The target was a DUF6922 domain-containing protein from Cytophagales.

Target sequence: MMLKLRRPLFWDIKESDIEKVIAESPEWVIPRVFDYGTLADIREVINLYGEEKTKEMLSRNKMKPLVRSMAYLFLQFDPEKRYAS

Starting nanobody (numbered sequentially, not by an antibody scheme): QVQLAESGGGLVQPGGSLRLSCSASGGSSRLLLMGWYRQAPGKQRELVASIIDLYGPETNYADSVKGRFTISRDNVEKRVYLEMNNLKPEDTAVYYCNALTRYDEYWGQGTQVTVSS

Predicted starting complex, target first:
């Protein structure tokens, strides 16, 4: 079965569970990809879940600095107003 | 803790050029992203350029500066540069250096760039 996201992003997940995690756990997947993924991985996760779902999932918890920067760059999403005064 | 210091700002005529420099000192963590933001009076702070080195260097530019500004980075000296060419009055702003580790974000105090005849 081809995975929708790259396997190296799931280093701590049993390979047989990765597809289920992608399908059922966007709240976990999205922040991980924004933190650890390449720029291409970030584009893929946005394409997979959609912009609105991605913003929703990112907003549920305080974002790490790198994740905040990526959310701004890819989504123009800056809920903590760190880049806009 | 990392301290950022900007230099190279000043007054320049339209069409002129400036080179901004930002040096990072202190801290032992790798800086994953370095970049430049700017804020004009009465406007929101905006990204100018960034250089991201997670899996090899990648650059990003605001549309308004593409083709005119160039960001570069010296990983050995922990410096980032912004070469600004063909400057316009609308480039007038305070320019801030920005740097990120995976866990922490740092800002410089800013350097003024004024483009006026």
């Amino acid at each position: 079965m081809m995975l929708k996201l790259r396997r190296p992003l799931f280093w701590d997940i049993k390979e047989s569970d990765i597809e289920k995690v992608i399908a059922e756990s966007p709240e976990w997947v999205i922040p991980r990809v924004f933190d650890y993924g390449t720029l291409a991985d970030i584009r893929e996760v946005i394409n997979l879940y959609g912009e609105e779902k991605t913003k929703e999932m990112l907003s549920r918890n305080k974002m790490k600095p790198l994740v905040r920067s990526m959310a701004y760059l890819f989504l123009q999403f800056d809920p903590e107003k760190r880049y806009a005064s | 803790q990392v301290q950022l210091a900007e230099s190279g700002g000043g007054l320049v005529q339209p069409g002129g050029s400036l080179r901004l420099s930002c040096s990072a000192s202190g801290g032992s963590s790798r800086l994953l992203l370095m970049g430049w933001y700017r804020q004009a009076p009465g406007k929101q702070r905006e990204l100018v350029a960034s250089i991201i080195d997670l899996y090899g260097p990648e650059t990003n530019y605001a549309d308004s500066v593409k083709g005119r500004f160039t960001i570069s980075r010296d990983n050995v000296e922990k410096r980032v540069y912004l070469e600004m060419n063909n400057l316009k009055p609308e480039d007038t702003a305070v320019y801030y250096c920005n740097a990120l580790t995976r866990y922490d974000e740092y800002w410089g105090q800013g350097t003024q760039v004024t483009v006026s005849s």

Binding was never measured; every structure and outcome here came from a structure prediction model.

The first step put valine in place of Asp104 and glutamine in place of Glu105, both in the binder's CDR3, and ranked lower than the starting design. The swaps removed two neighboring negative charges. Neither design could be placed on the target with confidence, so no contact accounted for the drop, and the start remained the running best.

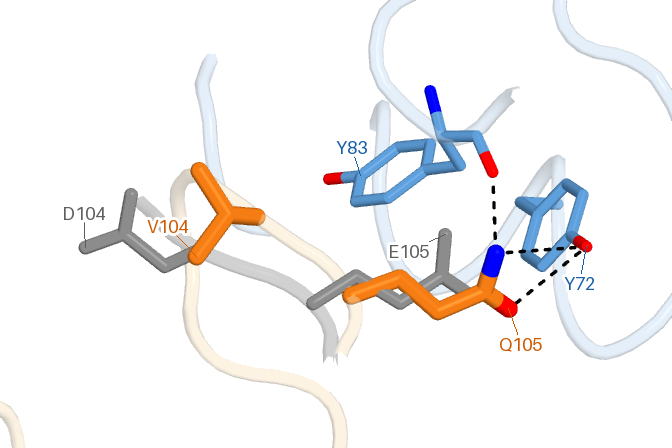
Valine in place of Asp104 and glutamine in place of Glu105, with the old binder laid onto the new pose, old side chains in gray, new ones in orange, and target Tyr72 and Tyr83 in blue. Each close-up shows one of several predicted models, with close polar atoms joined by dashes; only those that persist from model to model count as bonds in the text.

Asparagine in place of Ile52 in CDR2, together with leucine in place of Tyr103 in CDR3, came out behind in the prediction. One binder position went from hydrophobic to polar, and the other lost its aromatic ring and hydroxyl. The pose stayed uncertain, and the two effects could not be separated.

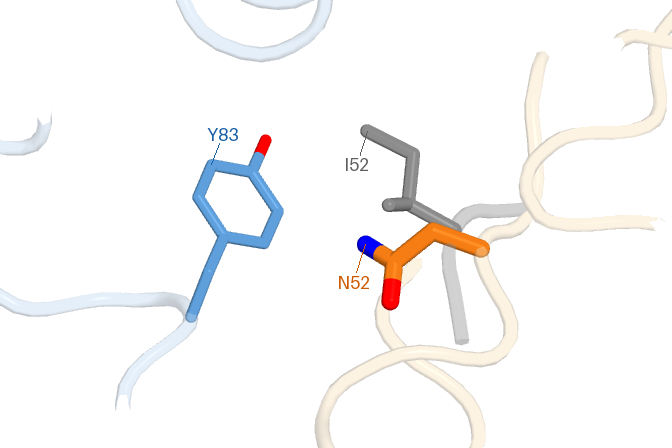
Asparagine in place of Ile52, with target Tyr83 and the old binder laid onto the new pose.

Methionine in place of both Tyr103 and Glu105 was computed to be unfavorable. The binder's CDR3 traded a ring and a carboxylate for two flexible, nonpolar chains. Methionine can adapt to many hydrophobic surfaces, but no reliable docking emerged here.

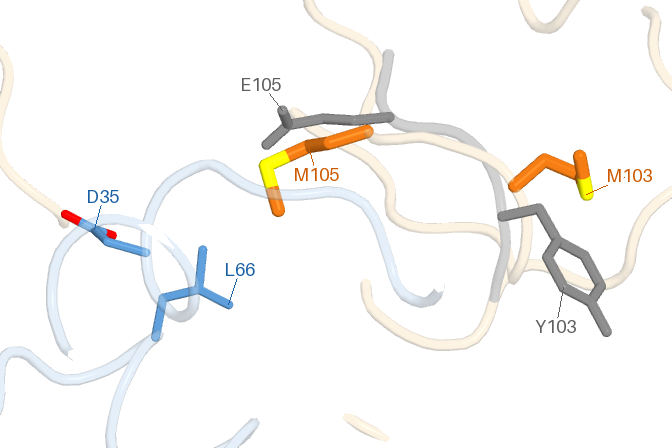
Methionines in place of Tyr103 and Glu105, with target Asp35 and Leu66 and the old binder overlaid on the new pose.

With glycine in place of Leu33 in CDR1 and serine in place of Tyr55 in CDR2, the binder ranked lower. Both swaps cut away bulk, and glycine also allows the backbone more freedom. A loss of packing surface was one possible reason, though there was no dependable interface to check it against.

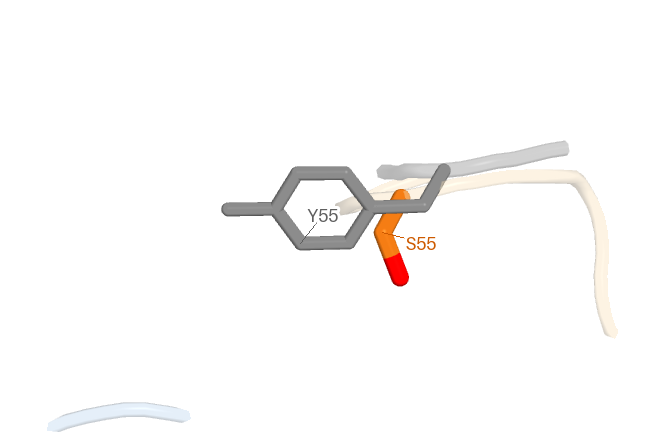
Serine in place of Tyr55, with the old binder laid onto the new pose and no target residue near enough to draw.

Lysine in place of Arg102, alone in the binder's CDR3, came out behind. The positive charge was kept, while the flat guanidinium group, which can donate several hydrogen bonds, became a compact amine. This suggested that charge was not all that mattered at the position, although both poses were unresolved.

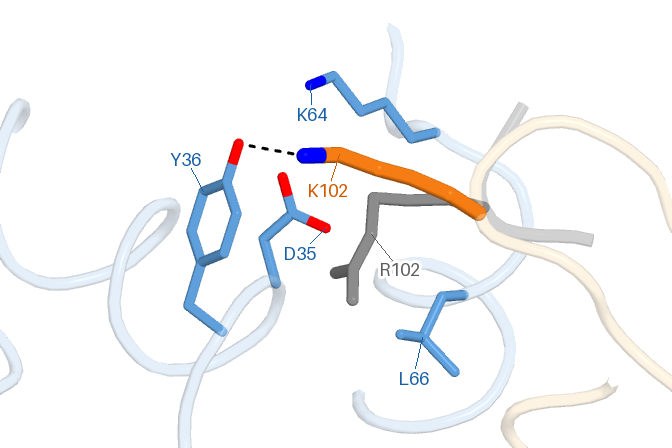
Lysine in place of Arg102, with target Asp35, Tyr36, Lys64 and Leu66.

The next step, phenylalanine in place of Leu100 in CDR3, was computed to be unfavorable. The binder's side chain stayed hydrophobic but became larger and more rigid. The ring may have fitted less well than the branched leucine, an inference that the uncertain placement could not confirm.

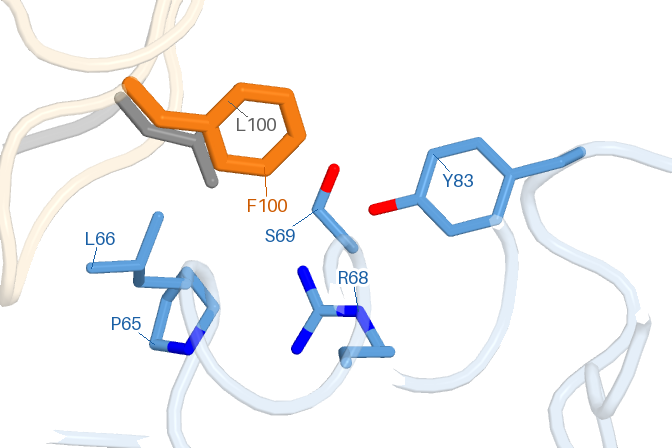
Phenylalanine in place of Leu100, with target Pro65, Leu66, Arg68, Ser69 and Tyr83.

Pairing lysine in place of Arg102 with threonine in place of Asp104 gave a binder that ranked lower than the start. The lysine had already been unfavorable alone, and removing a nearby negative charge from CDR3 did not turn it into a gain. How this design met the target remained unclear.

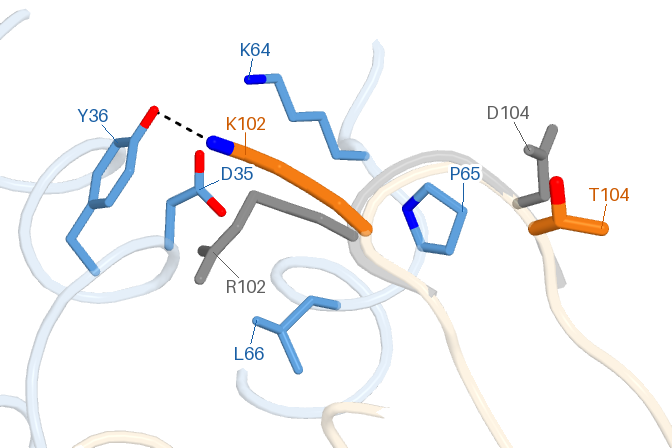
Lysine in place of Arg102 and threonine in place of Asp104, with target Asp35, Tyr36, Lys64, Pro65 and Leu66.

Tyrosine in place of Leu33 in the binder's CDR1 came out behind in the prediction. This position had now been made both smaller and larger without benefit, though only the tyrosine was tested alone. No trustworthy contacts were available to explain the preference for leucine.

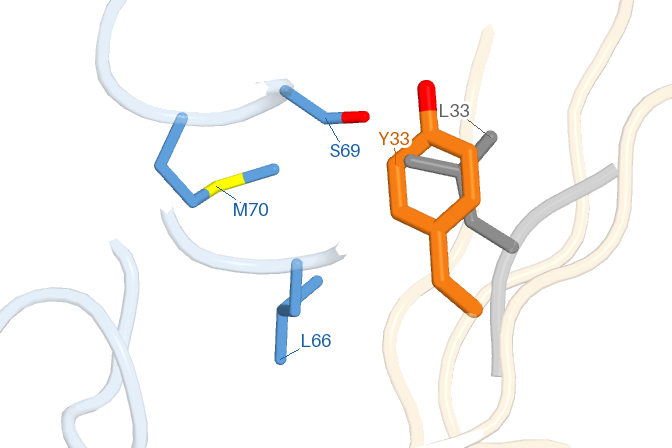
Tyrosine in place of Leu33, with target Leu66, Ser69 and Met70.

A step combining tyrosine in place of Ser50 in CDR2 with lysine in place of Arg102 in CDR3 ranked lower. The binder still had no settled position on the target. Because the lysine carried a penalty of its own, the result said little about whether a large ring was tolerated at position 50.

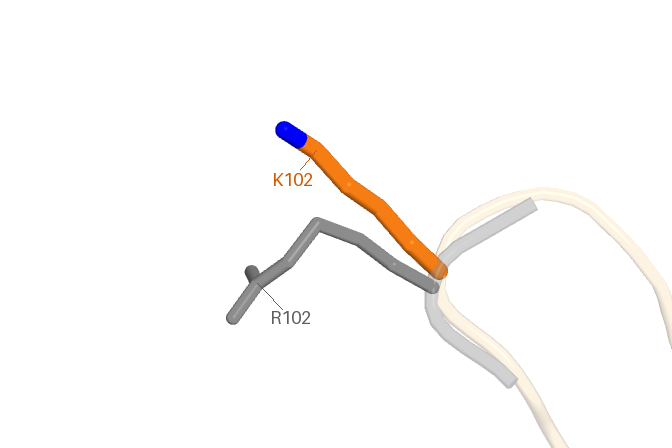
Lysine in place of Arg102, with the old binder overlaid on the new pose and no target residue within drawing range.

Isoleucine in place of Leu54 in CDR2 and asparagine in place of Tyr103 in CDR3 left the binder about level with the running best. The first swap only moved a branch in the side chain, and the second replaced a ring with a small amide. Both may have been neutral, or they may have offset each other. The pose was still doubtful, and neither was carried forward.

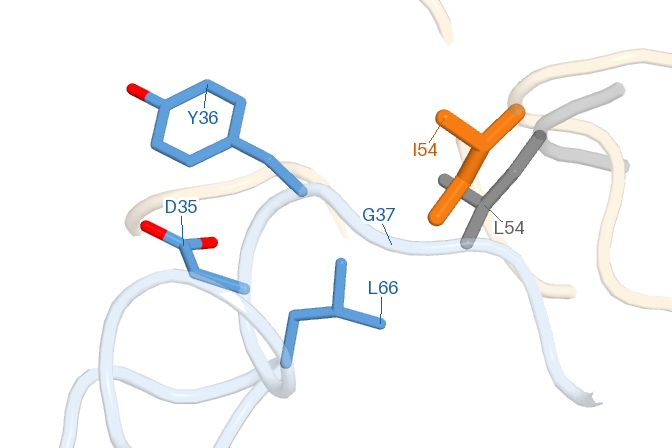
Isoleucine in place of Leu54, with target Asp35, Tyr36, Gly37 and Leu66.

Isoleucine in place of both Glu58 in CDR2 and Arg102 in CDR3 was computed to be unfavorable. The binder gave up two long, charged side chains for shorter hydrophobic ones that cannot form hydrogen bonds or salt bridges. The added nonpolar surface did not yield a well-defined complex.

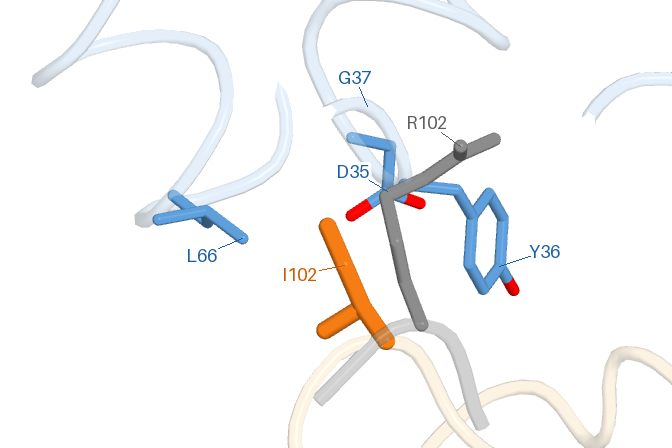
Isoleucine in place of Arg102, with target Asp35, Tyr36, Gly37 and Leu66 and the old binder laid onto the new pose.

Glutamine in place of the binder's Arg102 ranked lower. Glutamine kept some hydrogen-bonding ability without the charge, whereas lysine had kept the charge without the shape. Since each fell short alone, the position seemed to favor arginine's combination of the two, though the docking was too uncertain to identify a partner.

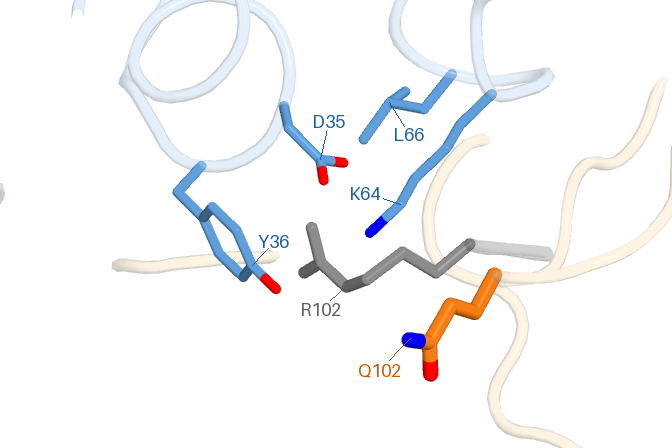
Glutamine in place of Arg102, with target Asp35, Tyr36, Lys64 and Leu66.

Threonine in place of Ile52 and lysine in place of Glu105 came out behind. The binder's CDR2 lost some hydrophobic bulk, and a charge in CDR3 was reversed. Without a credible pose or separate tests, neither swap could be singled out, and the starting design was still the running best.

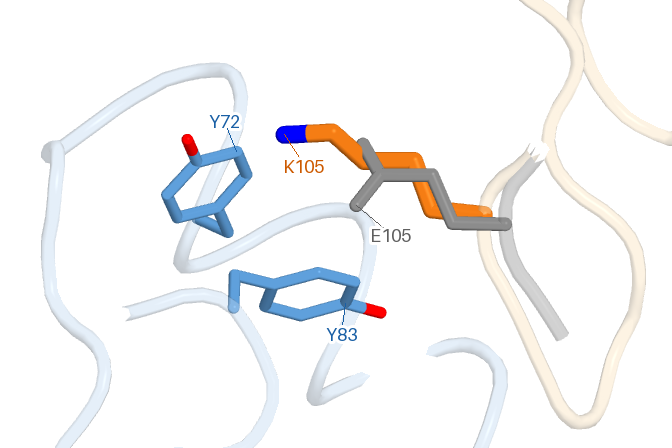
Lysine in place of Glu105, with target Tyr72 and Tyr83 and the old binder overlaid on the new pose.

Asparagine in place of Thr101 in the binder's CDR3 ranked far higher and gave a new running best. The binder could now be placed on the target, yet Asn101 itself only grazed target Pro65 and Leu66, too little to explain so large a gain. Threonine branches next to the backbone and favors extended conformations, while asparagine is comfortable in turns. The swap may therefore have helped CDR3 present its other side chains to the target.

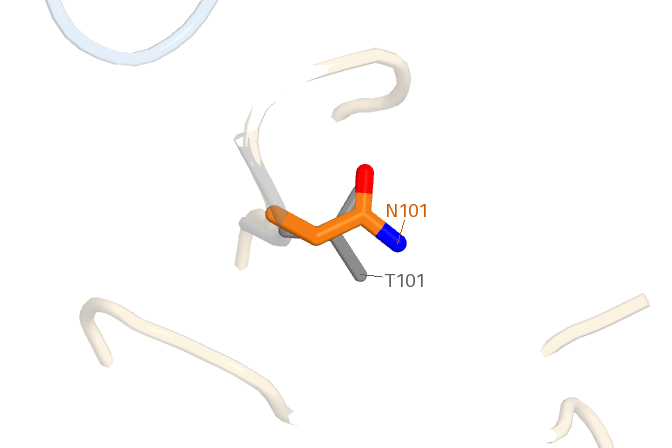
Asparagine in place of Thr101, with no target residue close enough to draw.

On that background, methionine in place of Leu54 in CDR2 and aspartate in place of Tyr103 in CDR3 came out ahead, and both were kept. The binder's Leu54 had only brushed target Asp35, Gly37 and Leu66, whereas Met54 packed against target Tyr36 and Leu66. A longer, unbranched chain plausibly settled more easily against this aromatic and aliphatic pair. Binder position 103 made only glancing contact with target Pro65 before and after. The contacts pointed toward methionine, but the step did not isolate it.

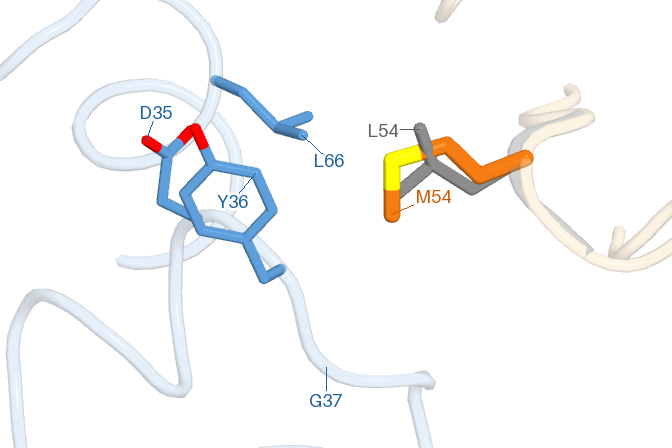
Methionine in place of Leu54, with target Asp35, Tyr36, Gly37 and Leu66.

Isoleucine in place of Met54, with threonine in place of Asn101, ranked far lower than the running best. Where methionine had rested against target Tyr36 and Leu66, Ile54 merely skimmed those two residues along with Asp35 and Gly37. Binder position 101 stayed in faint contact with target Pro65 and Leu66. Elsewhere, packing was lost between binder Tyr55 and target Tyr36, and between binder Glu105 and target Tyr83. Both loops thus loosened, consistent with an indirect role for Asn101, though either swap could have contributed.

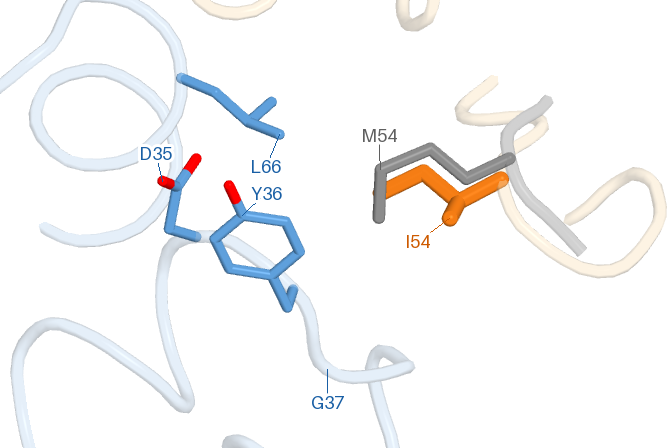
Isoleucine in place of Met54, with target Asp35, Tyr36, Gly37 and Leu66.

Leucine in place of both Met54 and Glu58 in the binder's CDR2 was computed to be strongly unfavorable. In the running best, Met54 lay against target Tyr36 and Leu66, and Glu58 against target Leu39. After the swaps the binder could no longer be positioned reliably, even with Asn101 present. Leucine might have seemed a natural partner for target Leu39, but it lacks glutamate's reach and polar tip. The loss could not be divided between the swaps, and both were dropped.

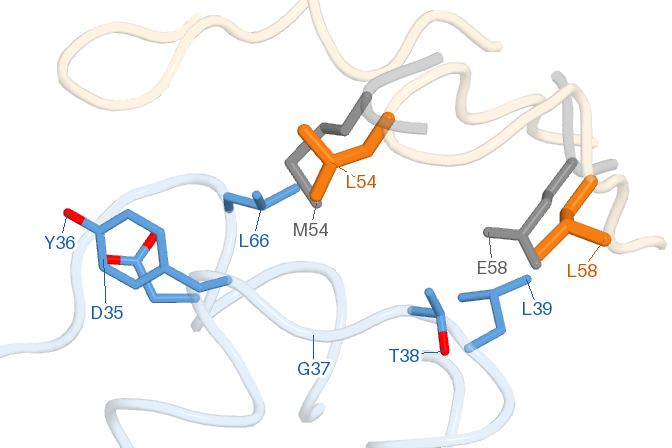
Leucines in place of Met54 and Glu58, with target Asp35, Tyr36, Gly37, Thr38, Leu39 and Leu66.

Tyrosine in place of Arg30 in CDR1 and leucine in place of Ser50 in CDR2 ranked higher, and both joined the running best. Binder position 30 had no consistent contact with the target in either form. Ser50 had none either, but Leu50 lightly touched target Ser69, Met70 and Leu73, and binder Glu58 gained a hydrogen bond to the backbone of target Leu39. Leucine may have suited the largely nonpolar helical face at Met70 and Leu73, although an indirect contribution from Tyr30 could not be excluded.

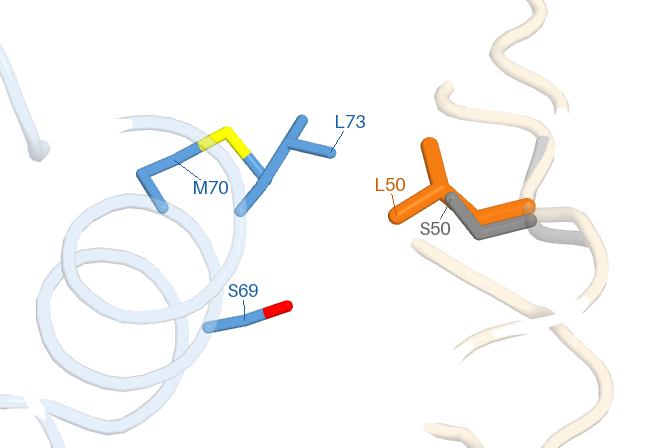
Leucine in place of Ser50, with target Ser69, Met70 and Leu73.

That design was the best overall and ranked far higher than the start. It carried Tyr30, Leu50, Met54, Asn101 and Asp103, and its interface was predicted with moderate confidence.

Final nanobody: QVQLAESGGGLVQPGGSLRLSCSASGGSSYLLLMGWYRQAPGKQRELVALIIDMYGPETNYADSVKGRFTISRDNVEKRVYLEMNNLKPEDTAVYYCNALNRDDEYWGQGTQVTVSS

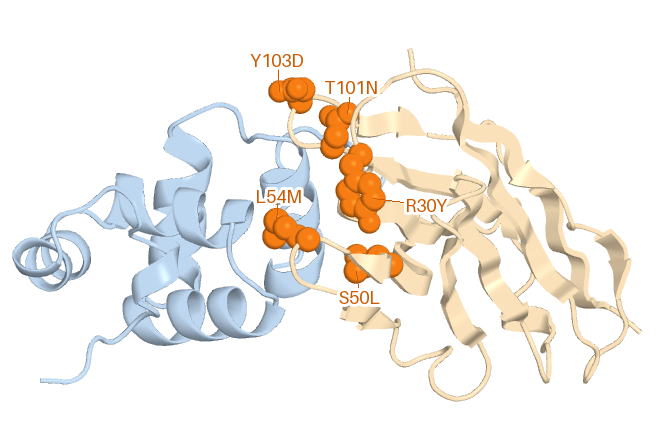
The whole final complex, with the target in pale blue, the binder in pale orange and the side chains that differ from the start as orange spheres.

The predictions favored a binder that covered the target's exposed hydrophobic residues with aliphatic side chains. Binder Ile52 lay against target Leu39 and Met70, Met54 against target Leu66, and Leu100 against target Pro65 and Leu66. Side chains able to both pack and hydrogen-bond bordered these contacts. Binder Tyr55 rested on target Tyr36 and Thr38 and bonded to the Tyr36 backbone, while binder Glu58 rested on target Thr38 and Leu39 and bonded to the Leu39 backbone.

In CDR3, the model favored matched charges. Binder Arg102 formed a salt bridge with target Asp35, hydrogen-bonded to its backbone and packed against target Tyr36, which may explain why neither lysine nor glutamine could stand in. Binder Glu105 formed a salt bridge with target Arg68 and met target Tyr83 through packing and a hydrogen bond. The framework also took part, though it was never varied. Binder Tyr37 and Trp107 lay against target Tyr83, with Tyr37 also reaching target Tyr72. Binder Gln44 and Asn60 met target Ala84 and Leu73, respectively, and binder Arg45 hydrogen-bonded to the target backbone from Arg82 to Ala84.

The clearest preference was for asparagine at binder position 101, probably for loop shape, with flexible methionine at 54 and leucine at 50 supported only as parts of paired swaps. The predictions argued against replacing the binder's Arg102 or putting the tested aromatic rings at 33 and 100. Less directly, since those swaps came in pairs, they also disfavored replacing Met54 with a branched chain, making position 52 polar, shrinking Tyr55, or giving up the glutamates at 58 and 105.